Side-chain replacements in an antibody against a Laribacter DUF2442 protein

The starting design was an antibody Fv modelled against a DUF2442 domain-containing protein from Laribacter, lying mainly across the target's strands. Every structure and binding outcome here was computed, not measured.

Target sequence, possibly a single domain: MTARLTQVLPLHGQRMIVGFDNGISATLWLSRVTAGMQEDFSALADPALFRSATVSDNQVVWSNGLKLSGEQLYAHARGQH

Starting design: VH: EVQLVESGGGLVQPGGSLRLSCAASGFTIKQYNLSWVRQAPGKGPEWVANILRYGDIKHYVDSVKGRFTISRDNAKNSLYLQMNSLRAEDTAVYYCARAVFLIGLLDYWGQGTLVTVSS VL: DIQMTQSPSSLSASVGDRVTVTCRASEFFFPIVNWYQQKPGKAPKVLIYAIELLQSGVPSRFSGSGSGTDFTLTISSLQPEDFATYYCQQAYLTSWTFGQGTKLEIK

Predicted structure:
């Protein structure tokens, strides 16, 4: 029904490209995606940790257990700033 | 070695039809998204259509919607573009390309096949 | 759709020169921007992807940068094989558009 994450590519500067199974892709900034969230994503300032991003169960997941939902990322990719 | 070879171009009158083929070798098309891109003489490339590896999801540039159909045959390792109701502005070299969907990158292109739509 | 406008449309330069090509988006977006080189009679070949990442096998004299609506391709020391036409391409959502091209000619 809704699009699901298929890929993530971490870039420098806490940016990442996300891709979805409906063909949508976009570059997102971590700071903008996480703005207003209660969970603390500051550990991702470590580039090695940030590069550990993978897609699992419609989420971006980092090796320390932090995660972002595909639905949230899709909303940002579609035109949120 | 990755290769993409287009065929089926030619001269056609406005309103006519052509079917383009693209034979792939050196990789299995089933694992990739694929694209058609065209380039009119003296102009830059224009993306025309995608077909995704995820089901039969297809995207088209607005100017060809309803007239062009992208398809693939994984058993023949081939990509196709059916072009109907051709117009003069469809005149171009047509390339098939392998798409790296995550970043919208066309990393391998064929040599192209010329389509001329002229009265 | 996002329009990509390249400048200059053509450029004359000498071997050894530093060359910069600019691509401007018609509106702000969260870009995936790629750069291609095309020689006469040949298909385009990718140089730079995701604004700044160098494609495997491409010489390090090529670099990309940009933010907002402005993106650049730079050749730090022009070589004879670099005379070609260069295209930027944006890939936001499912809308993929190319710039009109910059032709780089020998002076």

Numbering runs sequentially along each chain, and antibody residues are marked heavy or light. In CDR-H3, heavy Leu102 lay against target Gln7, Ile17 and Val18 and hydrogen-bonded through its backbone to target Ser25. CDR-H2 met the target's Asp21–Asn22 loop. CDR-L1 and CDR-L3 followed the target strand around Ser25 and reached nearby helices, while light Glu52 formed a salt bridge with target Arg15. Each mutant was built from, and compared with, the best design so far, called the incumbent.

For the mutant carrying heavy L102H, predicted association with the target was disfavored relative to the incumbent. It could not be placed reliably on the target. Leucine had covered the greasy patch at target Ile17 and Val18, which plausibly suits a rigid, polar imidazole poorly.

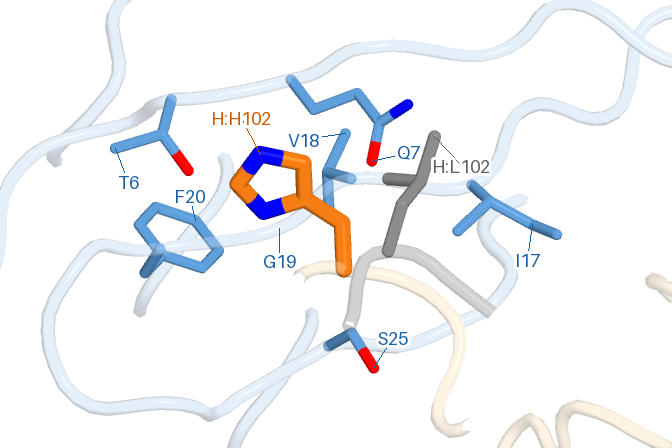
Heavy L102H near target Gln7, Ile17 and Val18, with the old side chain gray, the new one orange and target residues blue. Only one of the repeated predictions is pictured each time, with dashes for its possible hydrogen bonds; some don't hold up in repeat predictions, and the text doesn't count them.

The mutant bearing heavy F101A and light A50W+I51W+L93W was predicted to engage the target less tightly than the incumbent. Its placement was uncertain. It gave up the ring resting on target Gly23 and put bulky indoles beside target Ile17, Arg15 and Ile24. Crowding is possible, but no single replacement can be blamed.

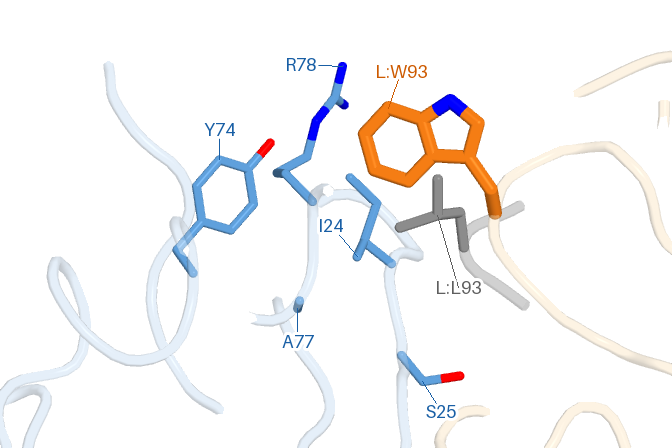
Light L93W, overlaid on the incumbent's pose, near target Ile24 and Arg78.

For predicted binding, heavy L102M with light F28P+L93A was detrimental. No dependable binding geometry emerged. Alanine would struggle to reach target Ile24 and Arg78 as light Leu93 had, while proline could have reshaped CDR-L1. The effect of methionine could not be separated from these.

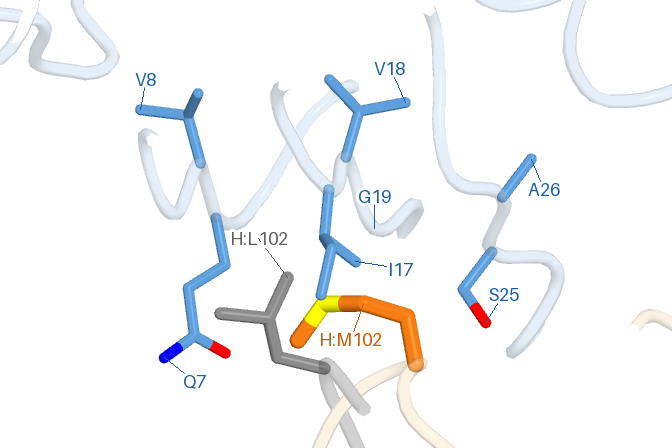
Heavy L102M near target Gln7, Ile17 and Val18.

With heavy I103V and light F30H, modelled association was favored over the incumbent, and this mutant took its place. Light Phe30 had leaned on target Thr27, Trp29 and Arg32. Histidine instead met target Ala26 and hydrogen-bonded to the backbone of target Thr27 and His76. Heavy Val103 only grazed target Leu9 and Ile17, so the ring's new polar contacts seem the likelier explanation, though neither replacement was tried alone.

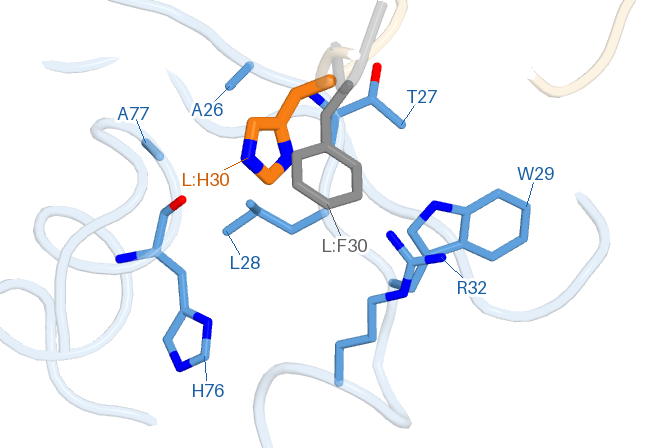
Light F30H near target Ala26, Thr27, Trp29 and His76.

The mutant bearing heavy L52K+Y54M was expected to bind less tightly than the incumbent. In CDR-H2, lysine traded leucine's contact with target Asn22 and Gly23 for a hydrogen bond to the target Asp21 backbone, and methionine lost tyrosine's contact with that aspartate. Heavy Ile57 settled against target Asn22, apparently without compensating.

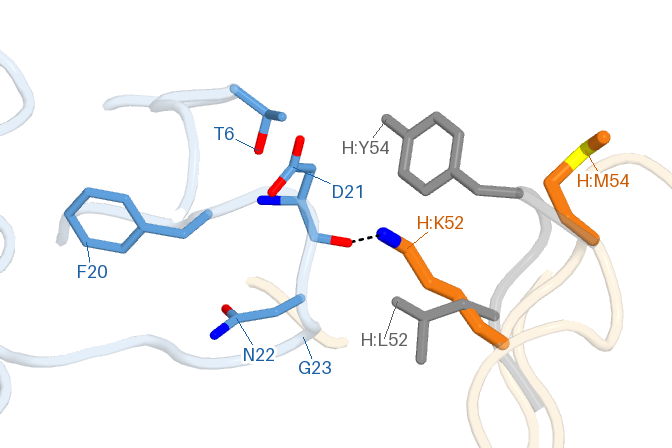
Heavy L52K+Y54M near target Asp21, Asn22 and Gly23.

Heavy I57R with light H30N+I32V+V33H was detrimental to computed binding. Heavy Arg57 reached the target's Asp21–Asn22 loop, and light Val32 kept isoleucine's partners. However, light Asn30 retained only a backbone pairing with target Thr27, and light Tyr92 released target Ala26 and Ala77. Those light-chain losses may have outweighed the gain.

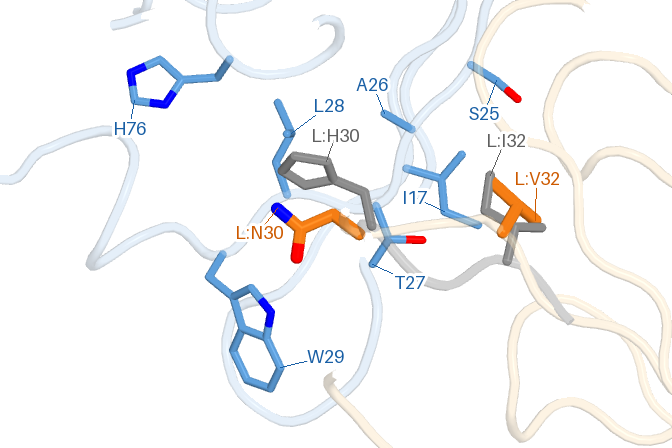
Light H30N+I32V near target Ile17, Ala26, Thr27 and His76.

For the mutant carrying heavy L102G and light P31G, predicted association was on par with the incumbent, which stayed. Heavy Gly102 merely skimmed the surface leucine had covered, while light Gly31 preserved the backbone hydrogen bond to target Thr27. Light Glu52 and Leu53 gained contact with target Leu11, and light Gly66 bonded to target Arg15. These gains may have offset the missing leucine and loosened contacts at heavy Phe101 and light His30.

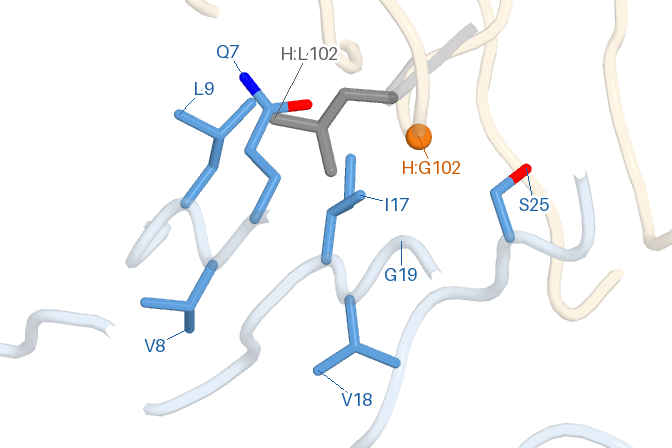
Heavy L102G near target Gln7, Ile17, Val18 and Ser25.

The mutant bearing light I32V alone was predicted to hold the target less tightly than the incumbent. Isoleucine had spanned target Ile17, Ser25 and Ala26, whereas valine, one carbon shorter, here reached only Ile17. Light His30 and Pro31 also lost hydrogen bonds to target Thr27, suggesting that isoleucine helped seat CDR-L1.

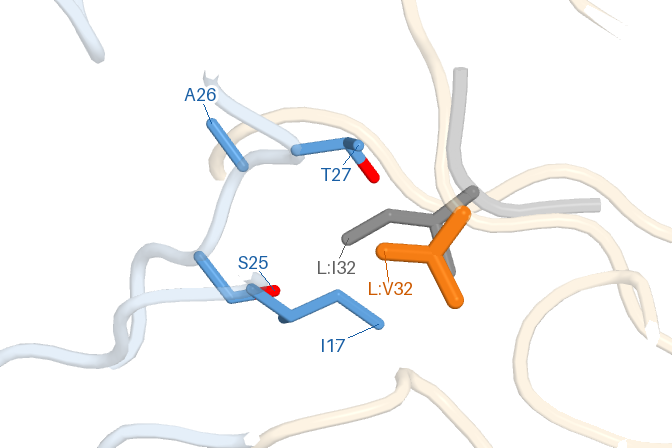
Light I32V near target Ile17, Ser25, Ala26 and Thr27.

For modelled binding, heavy I29V+I57R with light I32V was detrimental. The complex could not be modelled with confidence. Heavy Ile29 had made no lasting target contact and heavy Ile57 only a faint one. The light-chain valine, already unfavorable alone, was a reasonable suspect.

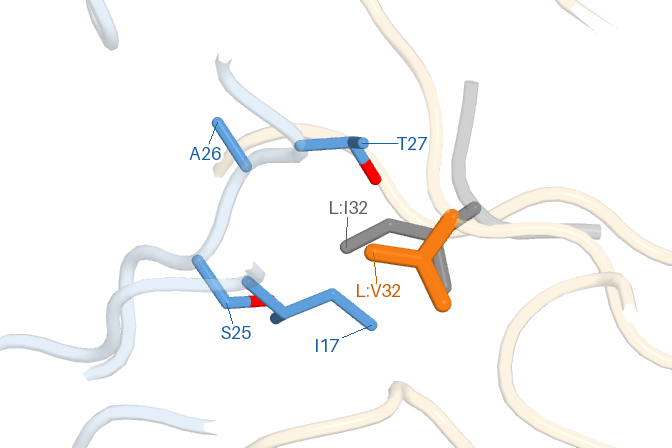
Light I32V beside target Ile17, Ser25 and Ala26.

With light L53I+L93F+T94P, computed association was disfavored relative to the incumbent. Light Ile53 brushed target Leu9 and Leu11 as leucine had. In CDR-L3, phenylalanine met target Gly23 and Ile24 but lost Arg78 and the backbone pairing with Ser25, while proline made no lasting contact. A larger ring beside a stiffened backbone may have misaligned the loop.

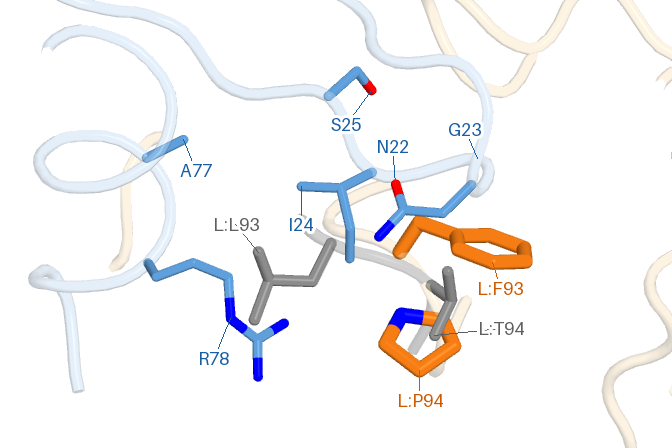
Light L93F+T94P near target Gly23, Ile24, Ser25 and Arg78.

The mutant bearing light L93S was expected to engage the target less tightly than the incumbent. Serine kept the backbone pairing with target Ser25 but lost leucine's contact with target Ile24 and Arg78. Heavy Phe101 also lost its bond to target Ser25, although CDR-H3 gained some packing. Leucine's nonpolar reach therefore seemed to matter beyond the backbone bond.

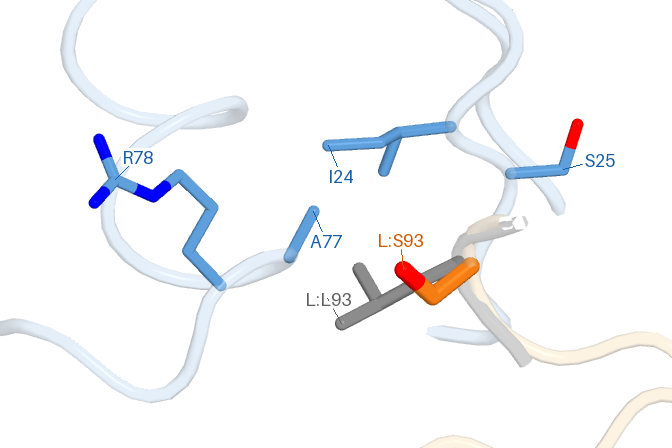
Light L93S near target Ile24, Ser25 and Arg78.

Heavy V103W with light H30L+A91T+Y92T was detrimental to predicted binding. The model offered no trustworthy arrangement. Leucine cannot make histidine's side-chain hydrogen bonds, threonine lacks the reach light Tyr92 had toward target Ala77, and tryptophan added bulk near target Ile17. Any of these could have contributed.

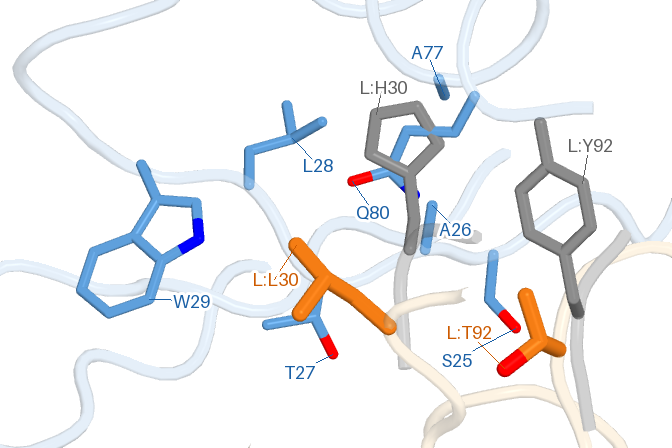
Light H30L+Y92T near target Ala26, Thr27 and Ala77.

For the mutant carrying heavy G104Q, predicted association was strongly favored over the incumbent, which it replaced. Glycine had made no lasting contact, whereas glutamine hydrogen-bonded to target Ser25 and the backbone of target Gly23. Its amide can both donate and accept, which probably suited this polar stretch of strand. Heavy Phe101 lost its own bond to target Ser25 but spread onto target Gly19 and Ile24, and heavy Leu102 reached target Leu9.

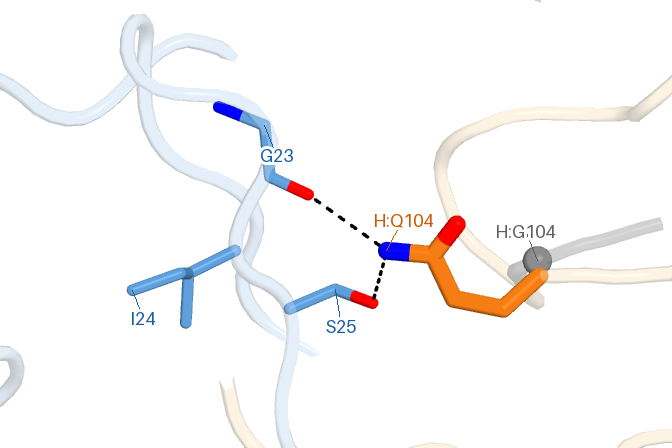
Heavy G104Q near target Gly23, Ile24 and Ser25.

The mutant bearing light I32R+A50K+E52K+L93R was predicted to bind far less tightly than the incumbent. No convincing complex was found. Lysines now stood beside target Arg15, one replacing its salt-bridge partner, and arginines displaced the nonpolar side chains at target Ile17 and Ile24. Charge repulsion and buried charge are both plausible causes.

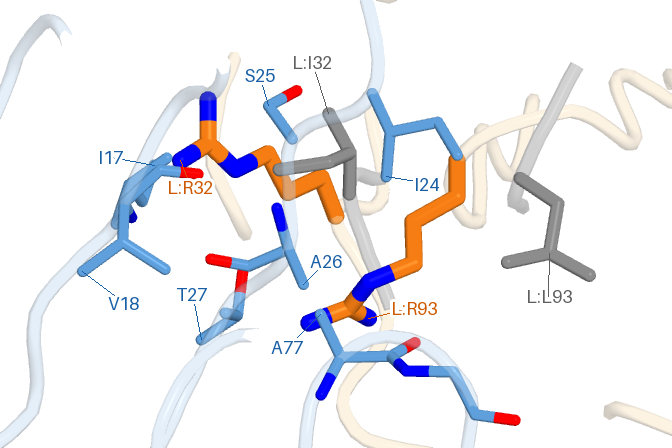
Light I32R+L93R, overlaid on the incumbent's pose, near target Ile17, Ile24 and Arg78.

For computed binding, heavy I57R with light P31A+A91Y was beneficial, and this mutant became the incumbent. Heavy Arg57 lay against target Asn22, which isoleucine had only brushed. Light Tyr91 reached target Ser25, where alanine had made no lasting contact. Light Ala31 lost proline's contact with target Trp29 but kept the backbone bond to Thr27. The longer side chains may have filled gaps, though arginine had also appeared in losing mutants and earned no separate credit.

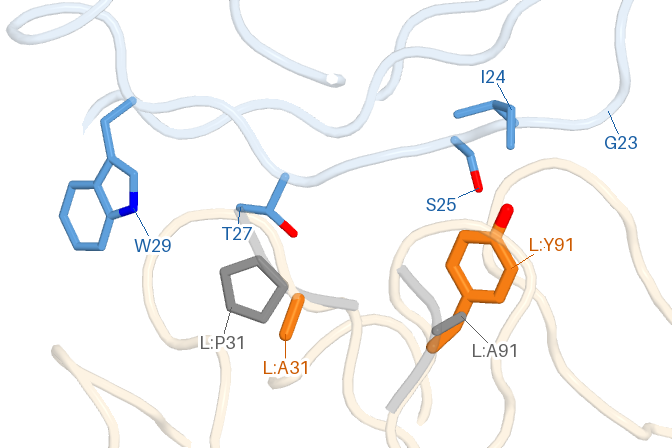
Light P31A+A91Y near target Ser25, Thr27 and Trp29.

With heavy N33D+L52N+Y54V+L105M, modelled association was favored over the incumbent, and all were kept. None of the new side chains held a lasting target contact, and the touch of heavy Tyr54 on target Asp21 disappeared. Heavy Leu102 regained target Leu9, while heavy Phe101 left target Ile24. These contacts do not explain the improvement.

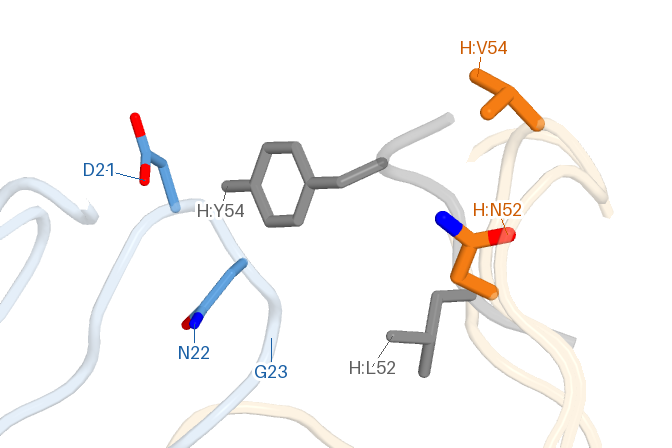
Heavy L52N+Y54V near target Asp21, Asn22 and Gly23.

That mutant was the best overall, with a confidently modelled interface and predicted binding far better than the start. It carried heavy N33D+L52N+Y54V+I57R+I103V+G104Q+L105M and light F30H+P31A+A91Y.

Final design: VH: EVQLVESGGGLVQPGGSLRLSCAASGFTIKQYDLSWVRQAPGKGPEWVANINRVGDRKHYVDSVKGRFTISRDNAKNSLYLQMNSLRAEDTAVYYCARAVFLVQMLDYWGQGTLVTVSS VL: DIQMTQSPSSLSASVGDRVTVTCRASEFFHAIVNWYQQKPGKAPKVLIYAIELLQSGVPSRFSGSGSGTDFTLTISSLQPEDFATYYCQQYYLTSWTFGQGTKLEIK

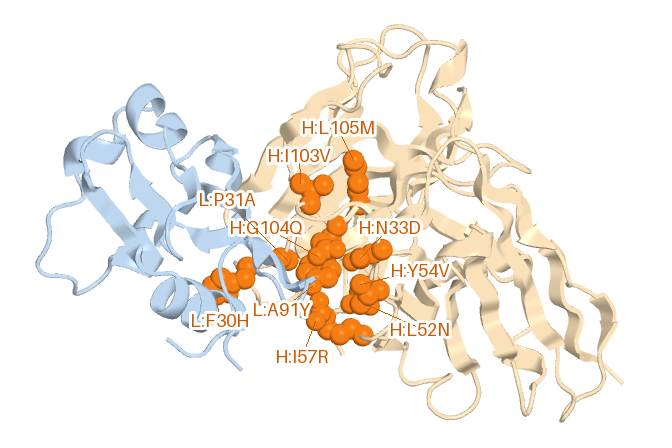
The final complex, with the target pale blue, the antibody pale orange and side chains differing from the start as orange spheres.

Against this target, the predictions favored hydrogen bonds along the strand from Gly23 to Thr27, flanked by well-fitted nonpolar side chains. The clearest individual preferences were glutamine at heavy 104, bonding to target Gly23 and Ser25, isoleucine at light 32 over target Ile17, and leucine at light 93 toward target Arg78. Heavy Phe101 and Leu102 covered the neighboring strands, although glycine at heavy 102 was tolerated in one combination. Favored combinations also offered a polar ring at light 30 near target Thr27 and His76, tyrosine at light 91 against target Ser25, and arginine at heavy 57 against target Asn22, while retaining acidic light Glu52 opposite target Arg15. The predictions argued against histidine at heavy 102 and shortening light 32 or 93 and, from combinations only, against crowding the interface with tryptophans or placing positive charges near target Arg15 and Arg78.